# Designing an antibody Fv against a DUF1922 domain-containing protein

Target, a DUF1922 domain-containing protein from a Candidatus Bathyarchaeota archaeon: MFELASFYDVVCPHCGRIYKWCKYDLPIDKCENCGNKLAHEEDGELVWKEDVLVFGVWSNSAQVREVSERIRRKFEHKED

Starting design, numbered sequentially along each chain: VH: EVQLQQSGPELVKPGASVKISCKASGYTRKYSYMNWMKQSPEKSLEWIGHIEMEDGETIDNQKFKAKATLTVDKSSSTAYMQLKSLTSEDSAVYYCARTDLEYWGQGTSVTVSS VL: DIVLTQSPASLAVSLGQRATISCRASESLRDDGINYLQWYQQKPGQPPKVLIYAGSQLVSGVPARFSGSGSGTDFSLNIHPVEEDDIAMYFCQQGVNLTATFGGGTKLEIK

A model of the two together, with the target as the first chain:
Amino acid sequence: MFELASFYDVVCPHCGRIYKWCKYDLPIDKCENCGNKLAHEEDGELVWKEDVLVFGVWSNSAQVREVSERIRRKFEHKED
Amino acid sequence: EVQLQQSGPELVKPGASVKISCKASGYTRKYSYMNWMKQSPEKSLEWIGHIEMEDGETIDNQKFKAKATLTVDKSSSTAYMQLKSLTSEDSAVYYCARTDLEYWGQGTSVTVSS
Amino acid sequence: DIVLTQSPASLAVSLGQRATISCRASESLRDDGINYLQWYQQKPGQPPKVLIYAGSQLVSGVPARFSGSGSGTDFSLNIHPVEEDDIAMYFCQQGVNLTATFGGGTKLEIK
Repeated sequence: MFELASFYDVVCPHCGRIYKWCKYDLPIDKCENCGNKLAHEEDGELVWKEDVLVFGVWSNSAQVREVSERIRRKFEHKED
Repeated sequence: EVQLQQSGPELVKPGASVKISCKASGYTRKYSYMNWMKQSPEKSLEWIGHIEMEDGETIDNQKFKAKATLTVDKSSSTAYMQLKSLTSEDSAVYYCARTDLEYWGQGTSVTVSS
Repeated sequence: DIVLTQSPASLAVSLGQRATISCRASESLRDDGINYLQWYQQKPGQPPKVLIYAGSQLVSGVPARFSGSGSGTDFSLNIHPVEEDDIAMYFCQQGVNLTATFGGGTKLEIK
């Protein structure tokens, strides 16, 4: 696995939950907010699912929050 | 390896429009963002906006909202930026860059000459 | 918009010496314990290349002679020892508010 950085911000594509300062090689299996899978097993190792939003730490923190907020609104409308 | 290939240089007249392409290859994630930057002749860099490559959602720099329109063709993994009502102030090198500004295209020179 | 002021605008350094480039922000770049400040190198005719993220973290493959320091509003890029391959423009960039902004750049030359 090639990574340019040691740490990333991750956004759940299902509910918008932000996980800041994640290590790419230590995926989160399920979103703690909505329960959806964020990772799957490949060759005996847990890896981030391809639909998970992964941002380098040098990405824009306010833009990450904006993306998260747009997803959160969609999720809350579905729950309603 | 991730590669971003931009369209070639443009020499255009004031008032015209131009559409710059940025084709991505080697990226495996379903969701990602393409950023656009302007580098003026004095070499300052300005962020224009970004577009989500799958669904076309954007975040735009307010300064460029009337000047630039970002679109995407997800079937070809190609992002586009259209610049309209060109003036000499729009003469610059324009870059696309992946999600975290970690992979940049080679740049597209736009020259607006009267 | 957050203004980033780089100094000096240009710098001439002998091979093997230390180059120090400053970036000062009009507002703190620290958010949730992270400094959202990056350093880029741009050689003539090429796109920018990221060197350092989060103020001080080296991007994979960047030589250890590059280092970043600082926090909040005051940041520095150090190059020691300076090599001929380091002739380039250097930019800082912030990502703490919606509109990403860049410093004006510093030109590094070998004298």

All structures and binding effects here are predicted by computation; none is measured.

## Design 1

Q: What does VL Y36S do?

A: It ranks worse than the starting design. In CDR-L1, the tyrosine hydrogen-bonds to target D9 and K20 and rests against S61, whereas serine only grazes S61. VL D31 also loses its salt bridge to target K20. Serine is probably too short here, and new hydrogen bonds elsewhere do not compensate.

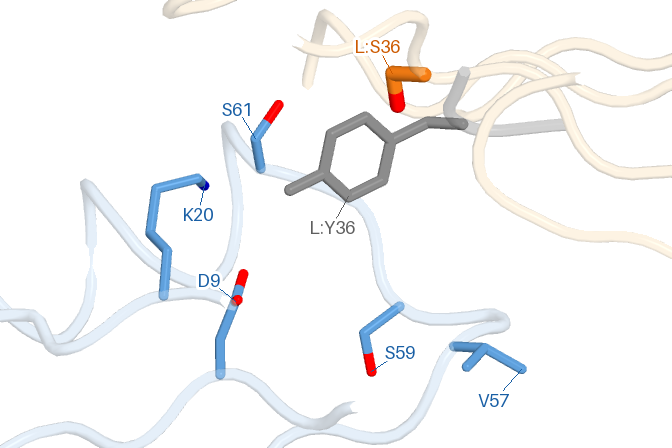
VL Y36S near target D9, K20 and S61, with the old side chain gray, the new one orange and target residues blue. These views use one predicted model apiece and draw its polar contacts as dashes; a bond that most other predictions lack is treated as absent in the text.

## Design 2

Q: How does VL Q93Y fare?

A: It ranks better and becomes the running best. This CDR-L3 position hardly meets the target: glutamine brushes W58, and tyrosine brushes N60. Elsewhere, VH E57 gains a salt bridge to target K74 and VH K30 leaves the side of target E50. The local contacts do not explain the improvement.

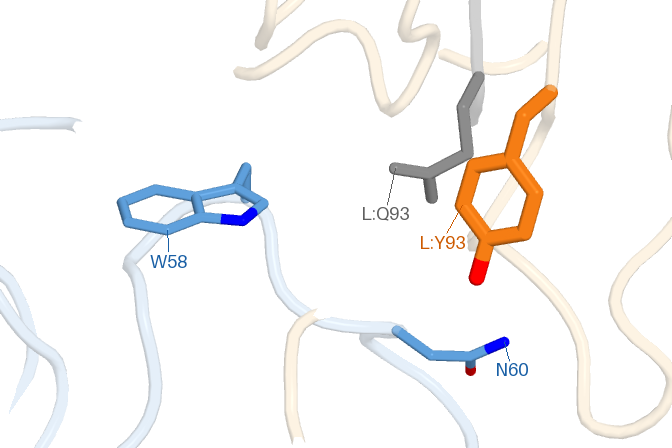
VL Q93Y with target W58 and N60.

## Design 3

Q: With VL Y93 carried forward, what comes of VH D100F?

A: The design ranks worse. The CDR-H3 aspartate hydrogen-bonds to target S59 and the backbone of G56. Phenylalanine keeps the contacts with target W58 and adds F55, but its ring cannot form those hydrogen bonds. This loop seems to favor a small polar partner.

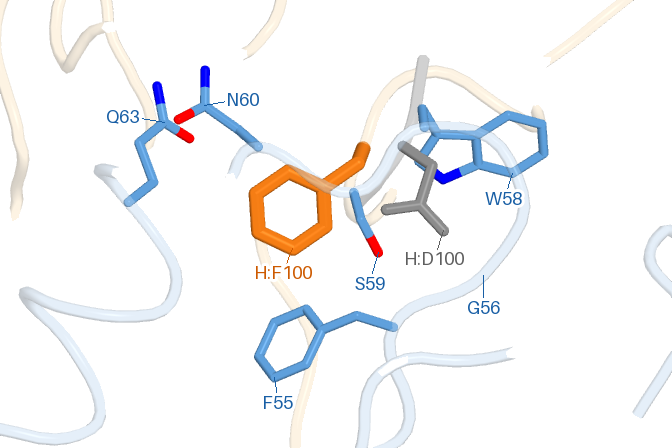
VH D100F with target F55, G56, W58 and S59.

## Design 4

Q: What happens with VL G95R?

A: It ranks far worse, and the complex cannot be modelled with confidence. The CDR-L3 glycine makes a backbone-to-backbone hydrogen bond with target S61. So close an approach may leave no room for arginine, though the uncertain structure cannot confirm this.

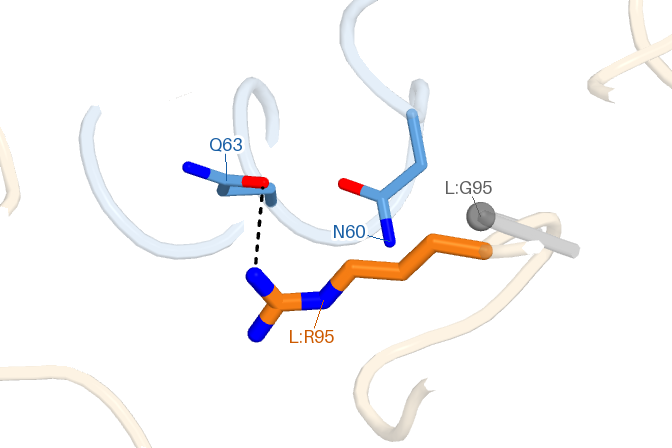
VL G95R with target N60 and Q63.

## Design 5

Q: How does VH R29I + VH Y103F + VL N97S compare?

A: This combination ranks worse. In CDR-H1, VH R29 hydrogen-bonds to the target K49 backbone and lies against E50 and V54; isoleucine holds none of these, and neighboring VH K30 loses contacts too. VH 103 stays off the target, while VL S97 keeps the backbone bond to target N60. The CDR-H1 losses are a plausible cause, but no mutation is isolated.

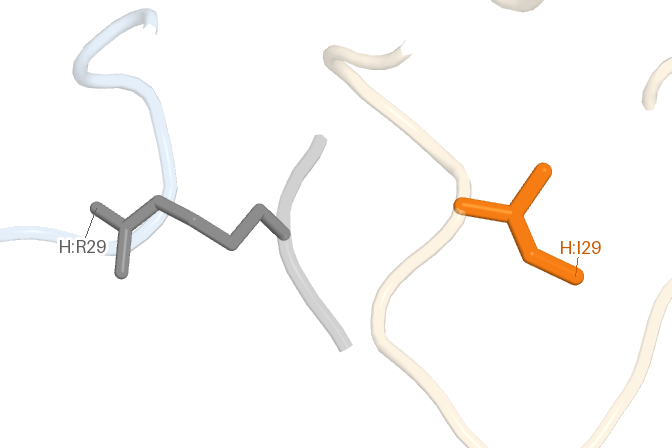
VH R29I, with the old binder laid onto the new pose and no target residue close enough to draw.

## Design 6

Q: What about VH E57Y + VH D100Q + VL Y53V?

A: Together they rank far worse. In CDR-H2, VH Y57 trades salt bridges with target R70 and K74 for a hydrogen bond to E66 and contact with R70. VH Q100 bonds to the target V54 backbone instead of G56 and S59. In the framework, VL V53 loses the tyrosine's contact with target W58 and scarcely reaches A5. Any of these may contribute.

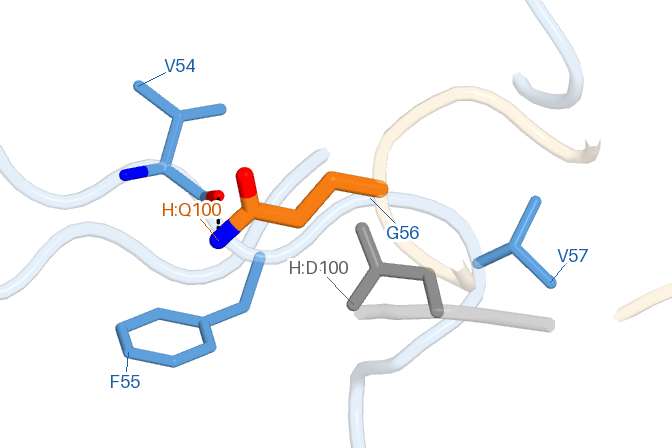
VH D100Q with target V54, F55 and G56, the old binder laid onto the new pose.

## Design 7

Q: Where does VL D32N + VL Y36R + VL N97R land?

A: It ranks about the same, so the running best stays. VL N32 replaces a salt bridge to target K20 with a hydrogen bond. VL Y36, which in the running best lies against target W58, S59 and S61, gives way to an arginine that still meets S61 and bonds to the V57 and S59 backbones. VL R97 retains the backbone bond to target N60. Arginine's reach may preserve what serine at VL 36 cannot.

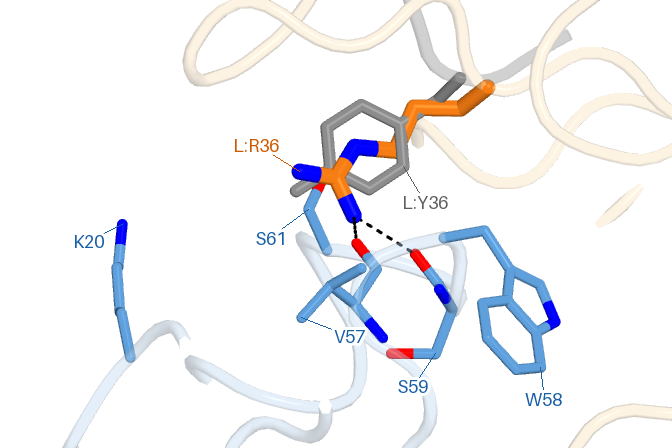
VL Y36R with target V57, W58, S59 and S61.

## Design 8

Q: What is the effect of VH D100W?

A: The result ranks worse. Tryptophan spreads across target Y8, V54, F55, G56 and W58 and hydrogen-bonds to the V54 backbone. Like phenylalanine, it gives up the bonds to G56 and S59, which appear to matter more than a wider contact surface.

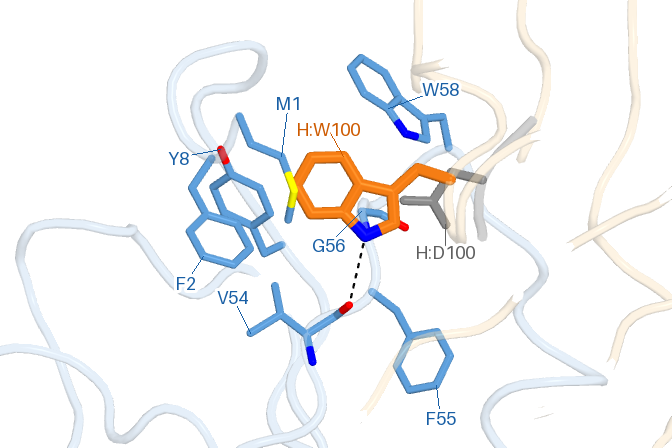
VH D100W with target Y8, V54, F55, G56 and W58.

## Design 9

Q: How does VH R29M + VH Y103V + VL Y36P turn out?

A: It ranks far worse than the running best. VH M29 loses hold of target K49, E50 and V54, and VL P36 abandons W58, S59 and S61. VH 103 again has no lasting contact. Two separate patches loosen at once, and proline may also distort CDR-L1, so the cost cannot be apportioned.

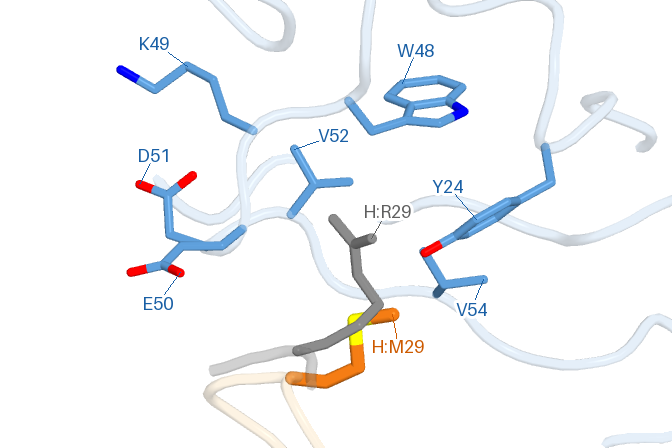
VH R29M with target K49, E50 and V54.

## Design 10

Q: What follows from VH E57D + VH D100Y + VL D31R?

A: The trio ranks far worse. The shorter VH D57 only skims target R70 and K74. VH Y100 covers target V54, F55, G56 and W58 but lacks the aspartate's bonds to G56 and S59. VL R31 loses a hydrogen bond to target S61 and a salt bridge to R65, which its positive charge may now repel.

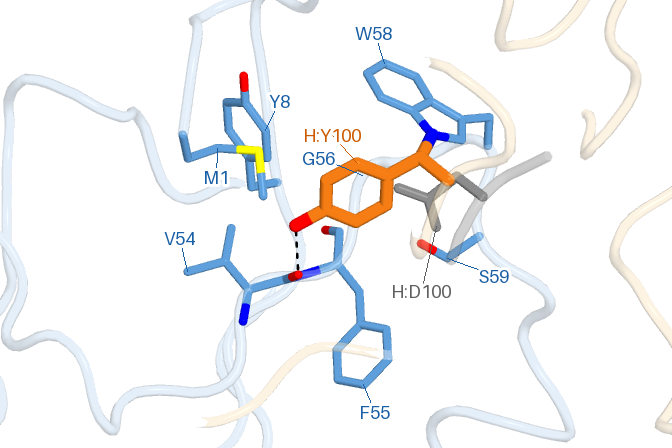
VH D100Y with target V54, F55, G56, W58 and S59.

## Design 11

Q: How does VH E57D + VL Y36H + VL L98D perform?

A: This design ranks far worse. VH D57 again forms no salt bridge, and VL H36 keeps just a trace of contact with target S61. In CDR-L3, VL L98 lies along target helix residues A62, Q63 and E66, with a backbone bond to Q63; aspartate retains only A62. An acid near target E66 is plausibly unfavorable, though it is not tested alone.

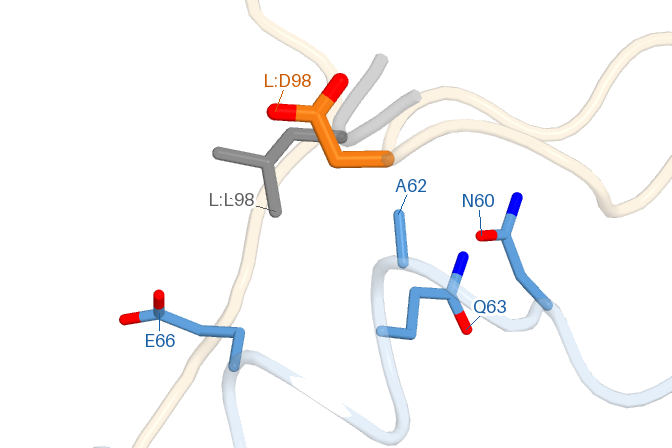
VL L98D with target A62, Q63 and E66.

## Design 12

Q: What does VH T28Y + VL Y53N + VL G95T bring?

A: The set ranks far worse. VH 28 loses a marginal contact with target E50, and VL N53 keeps W58 but lets go of A5. VL T95 preserves the backbone bond to target S61 and adds contact with N60. These modest shifts do not account for the drop, although strain from replacing glycine is possible.

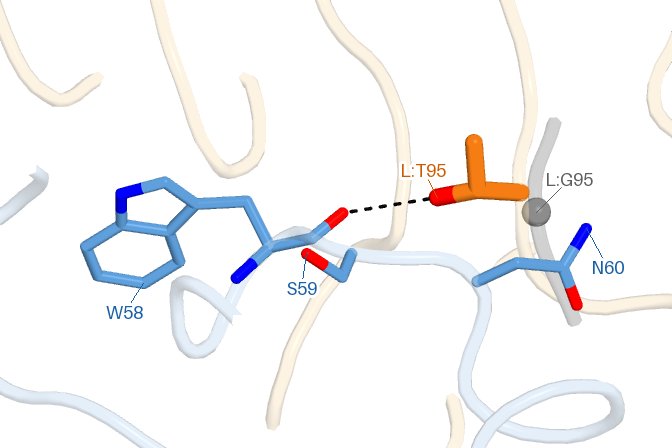
VL G95T with target W58, S59 and N60.

## Design 13

Q: What results from VH R29K + VH Y31R + VH R98N?

A: It ranks better, and all three mutations enter the running best. VH K29 stays against target V54 but releases K49 and E50. VH R31 meets target D51 and L53 as tyrosine does, and VH 98 remains off the target. VH K30 loses its backbone bond to target E50, while VL Q57 picks up L4. Extra positive charge near acidic D51 may help, but no salt bridge appears and no single mutation can take the credit.

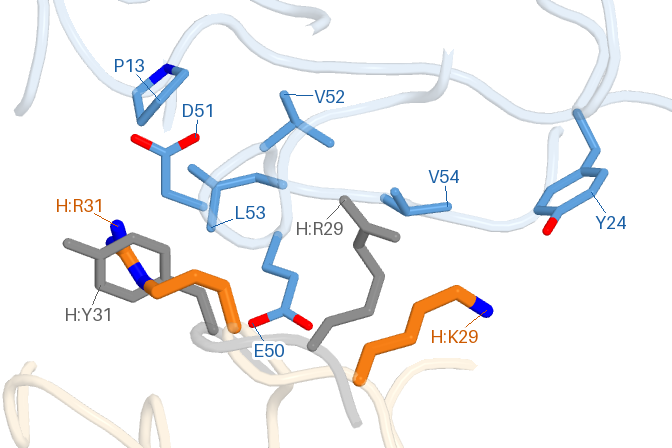
VH R29K + VH Y31R with target E50, D51, L53 and V54.

## Design 14

Q: On that background, what does VH E57Q do?

A: It ranks about the same and is not kept. Glutamine makes only faint contact with target R70 and K74, where glutamate forms salt bridges. Those bridges therefore seem to add little, suggesting that the other mutations matter more in designs 6, 10 and 11.

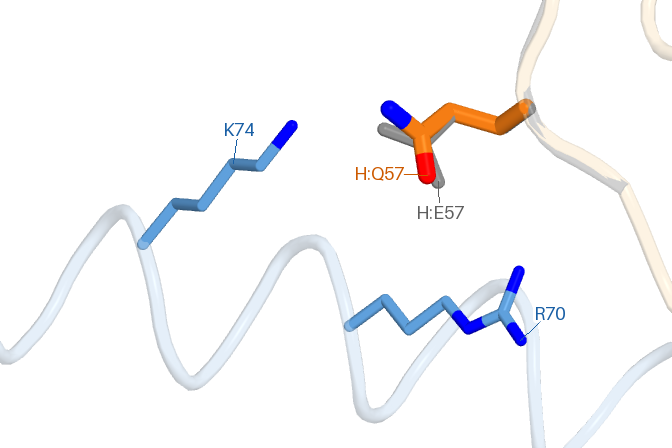
VH E57Q with target R70 and K74.

## Design 15

Q: How does VH H50R + VL I34T + VL Q38D fare?

A: The combination ranks worse. In CDR-H2, VH R50 keeps histidine's hydrogen bond and close fit with target Q63. In CDR-L1, VL T34 loses isoleucine's contact with target W21, while VL 38 only brushes W58 before and after. Losing the hydrophobic contact may be responsible, as may the added charges.

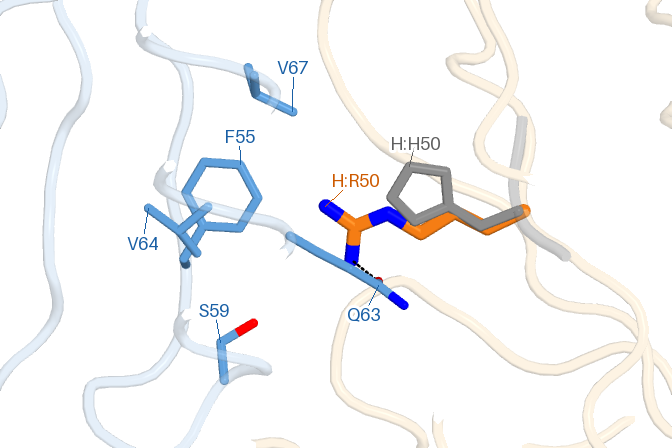
VH H50R with target F55, Q63 and V67.

## Design 16

Q: What comes of VL Y93E?

A: It ranks about the same, leaving the running best unchanged. Tyrosine's light touch on target N60 disappears, as does the salt bridge from VL D32 to target K20. Neither that bridge nor an aromatic ring at VL 93 appears essential.

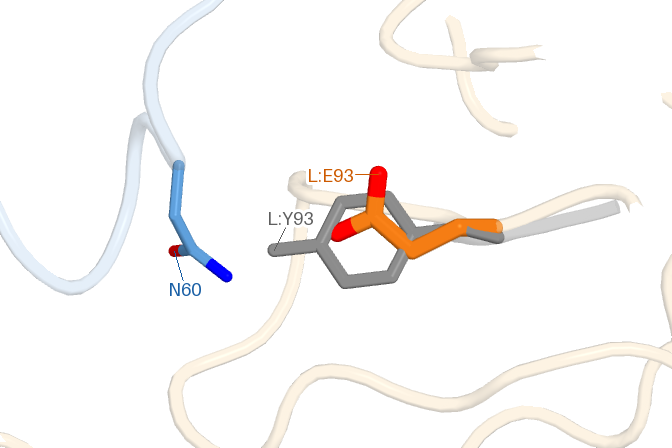
VL Y93E with target N60.

## What the target wants

The overall best is design 13, which carries VH R29K + VH Y31R + VH R98N + VL Q93Y. It ranks far better than the start, with a confidently predicted interface.

Final sequence: VH: EVQLQQSGPELVKPGASVKISCKASGYTKKRSYMNWMKQSPEKSLEWIGHIEMEDGETIDNQKFKAKATLTVDKSSSTAYMQLKSLTSEDSAVYYCANTDLEYWGQGTSVTVSS VL: DIVLTQSPASLAVSLGQRATISCRASESLRDDGINYLQWYQQKPGQPPKVLIYAGSQLVSGVPARFSGSGSGTDFSLNIHPVEEDDIAMYFCYQGVNLTATFGGGTKLEIK

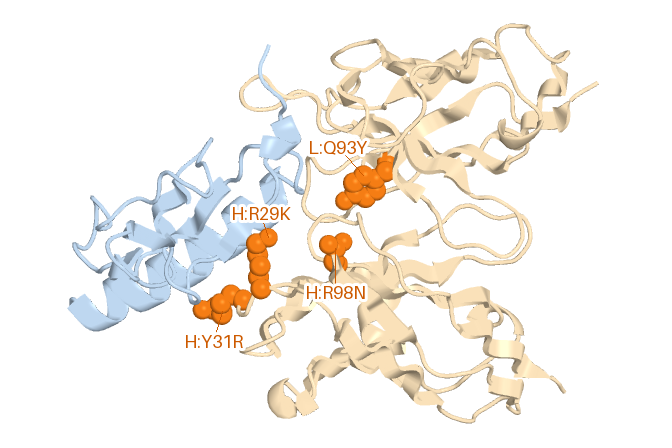
The final complex, with the target pale blue, the binder pale orange and side chains that differ from the start as orange spheres.

The predictions favor a close fit to the target loop from G56 to N60 and to adjoining S61. That means aspartate at VH 100 for its hydrogen bonds, glycine at VL 95 for a tight backbone approach, and a long side chain at VL 36, tyrosine or possibly arginine. They disfavor aromatics at VH 100, arginine at VL 95 and serine at VL 36.

Evidence from combined mutations is less certain. It favors leucine at VL 98 along the target helix, isoleucine at VL 34 against target W21, tyrosine at VL 53 by target W58, and aspartate at VL 31 opposite target R65. Beside target E50 to V54, it favors long basic side chains at VH 29 and 31, and argues against a hydrophobic residue at VH 29.

VH 57 and VL 93 look more tolerant. Across these predictions, neither added contact surface nor a salt bridge guarantees a better rank.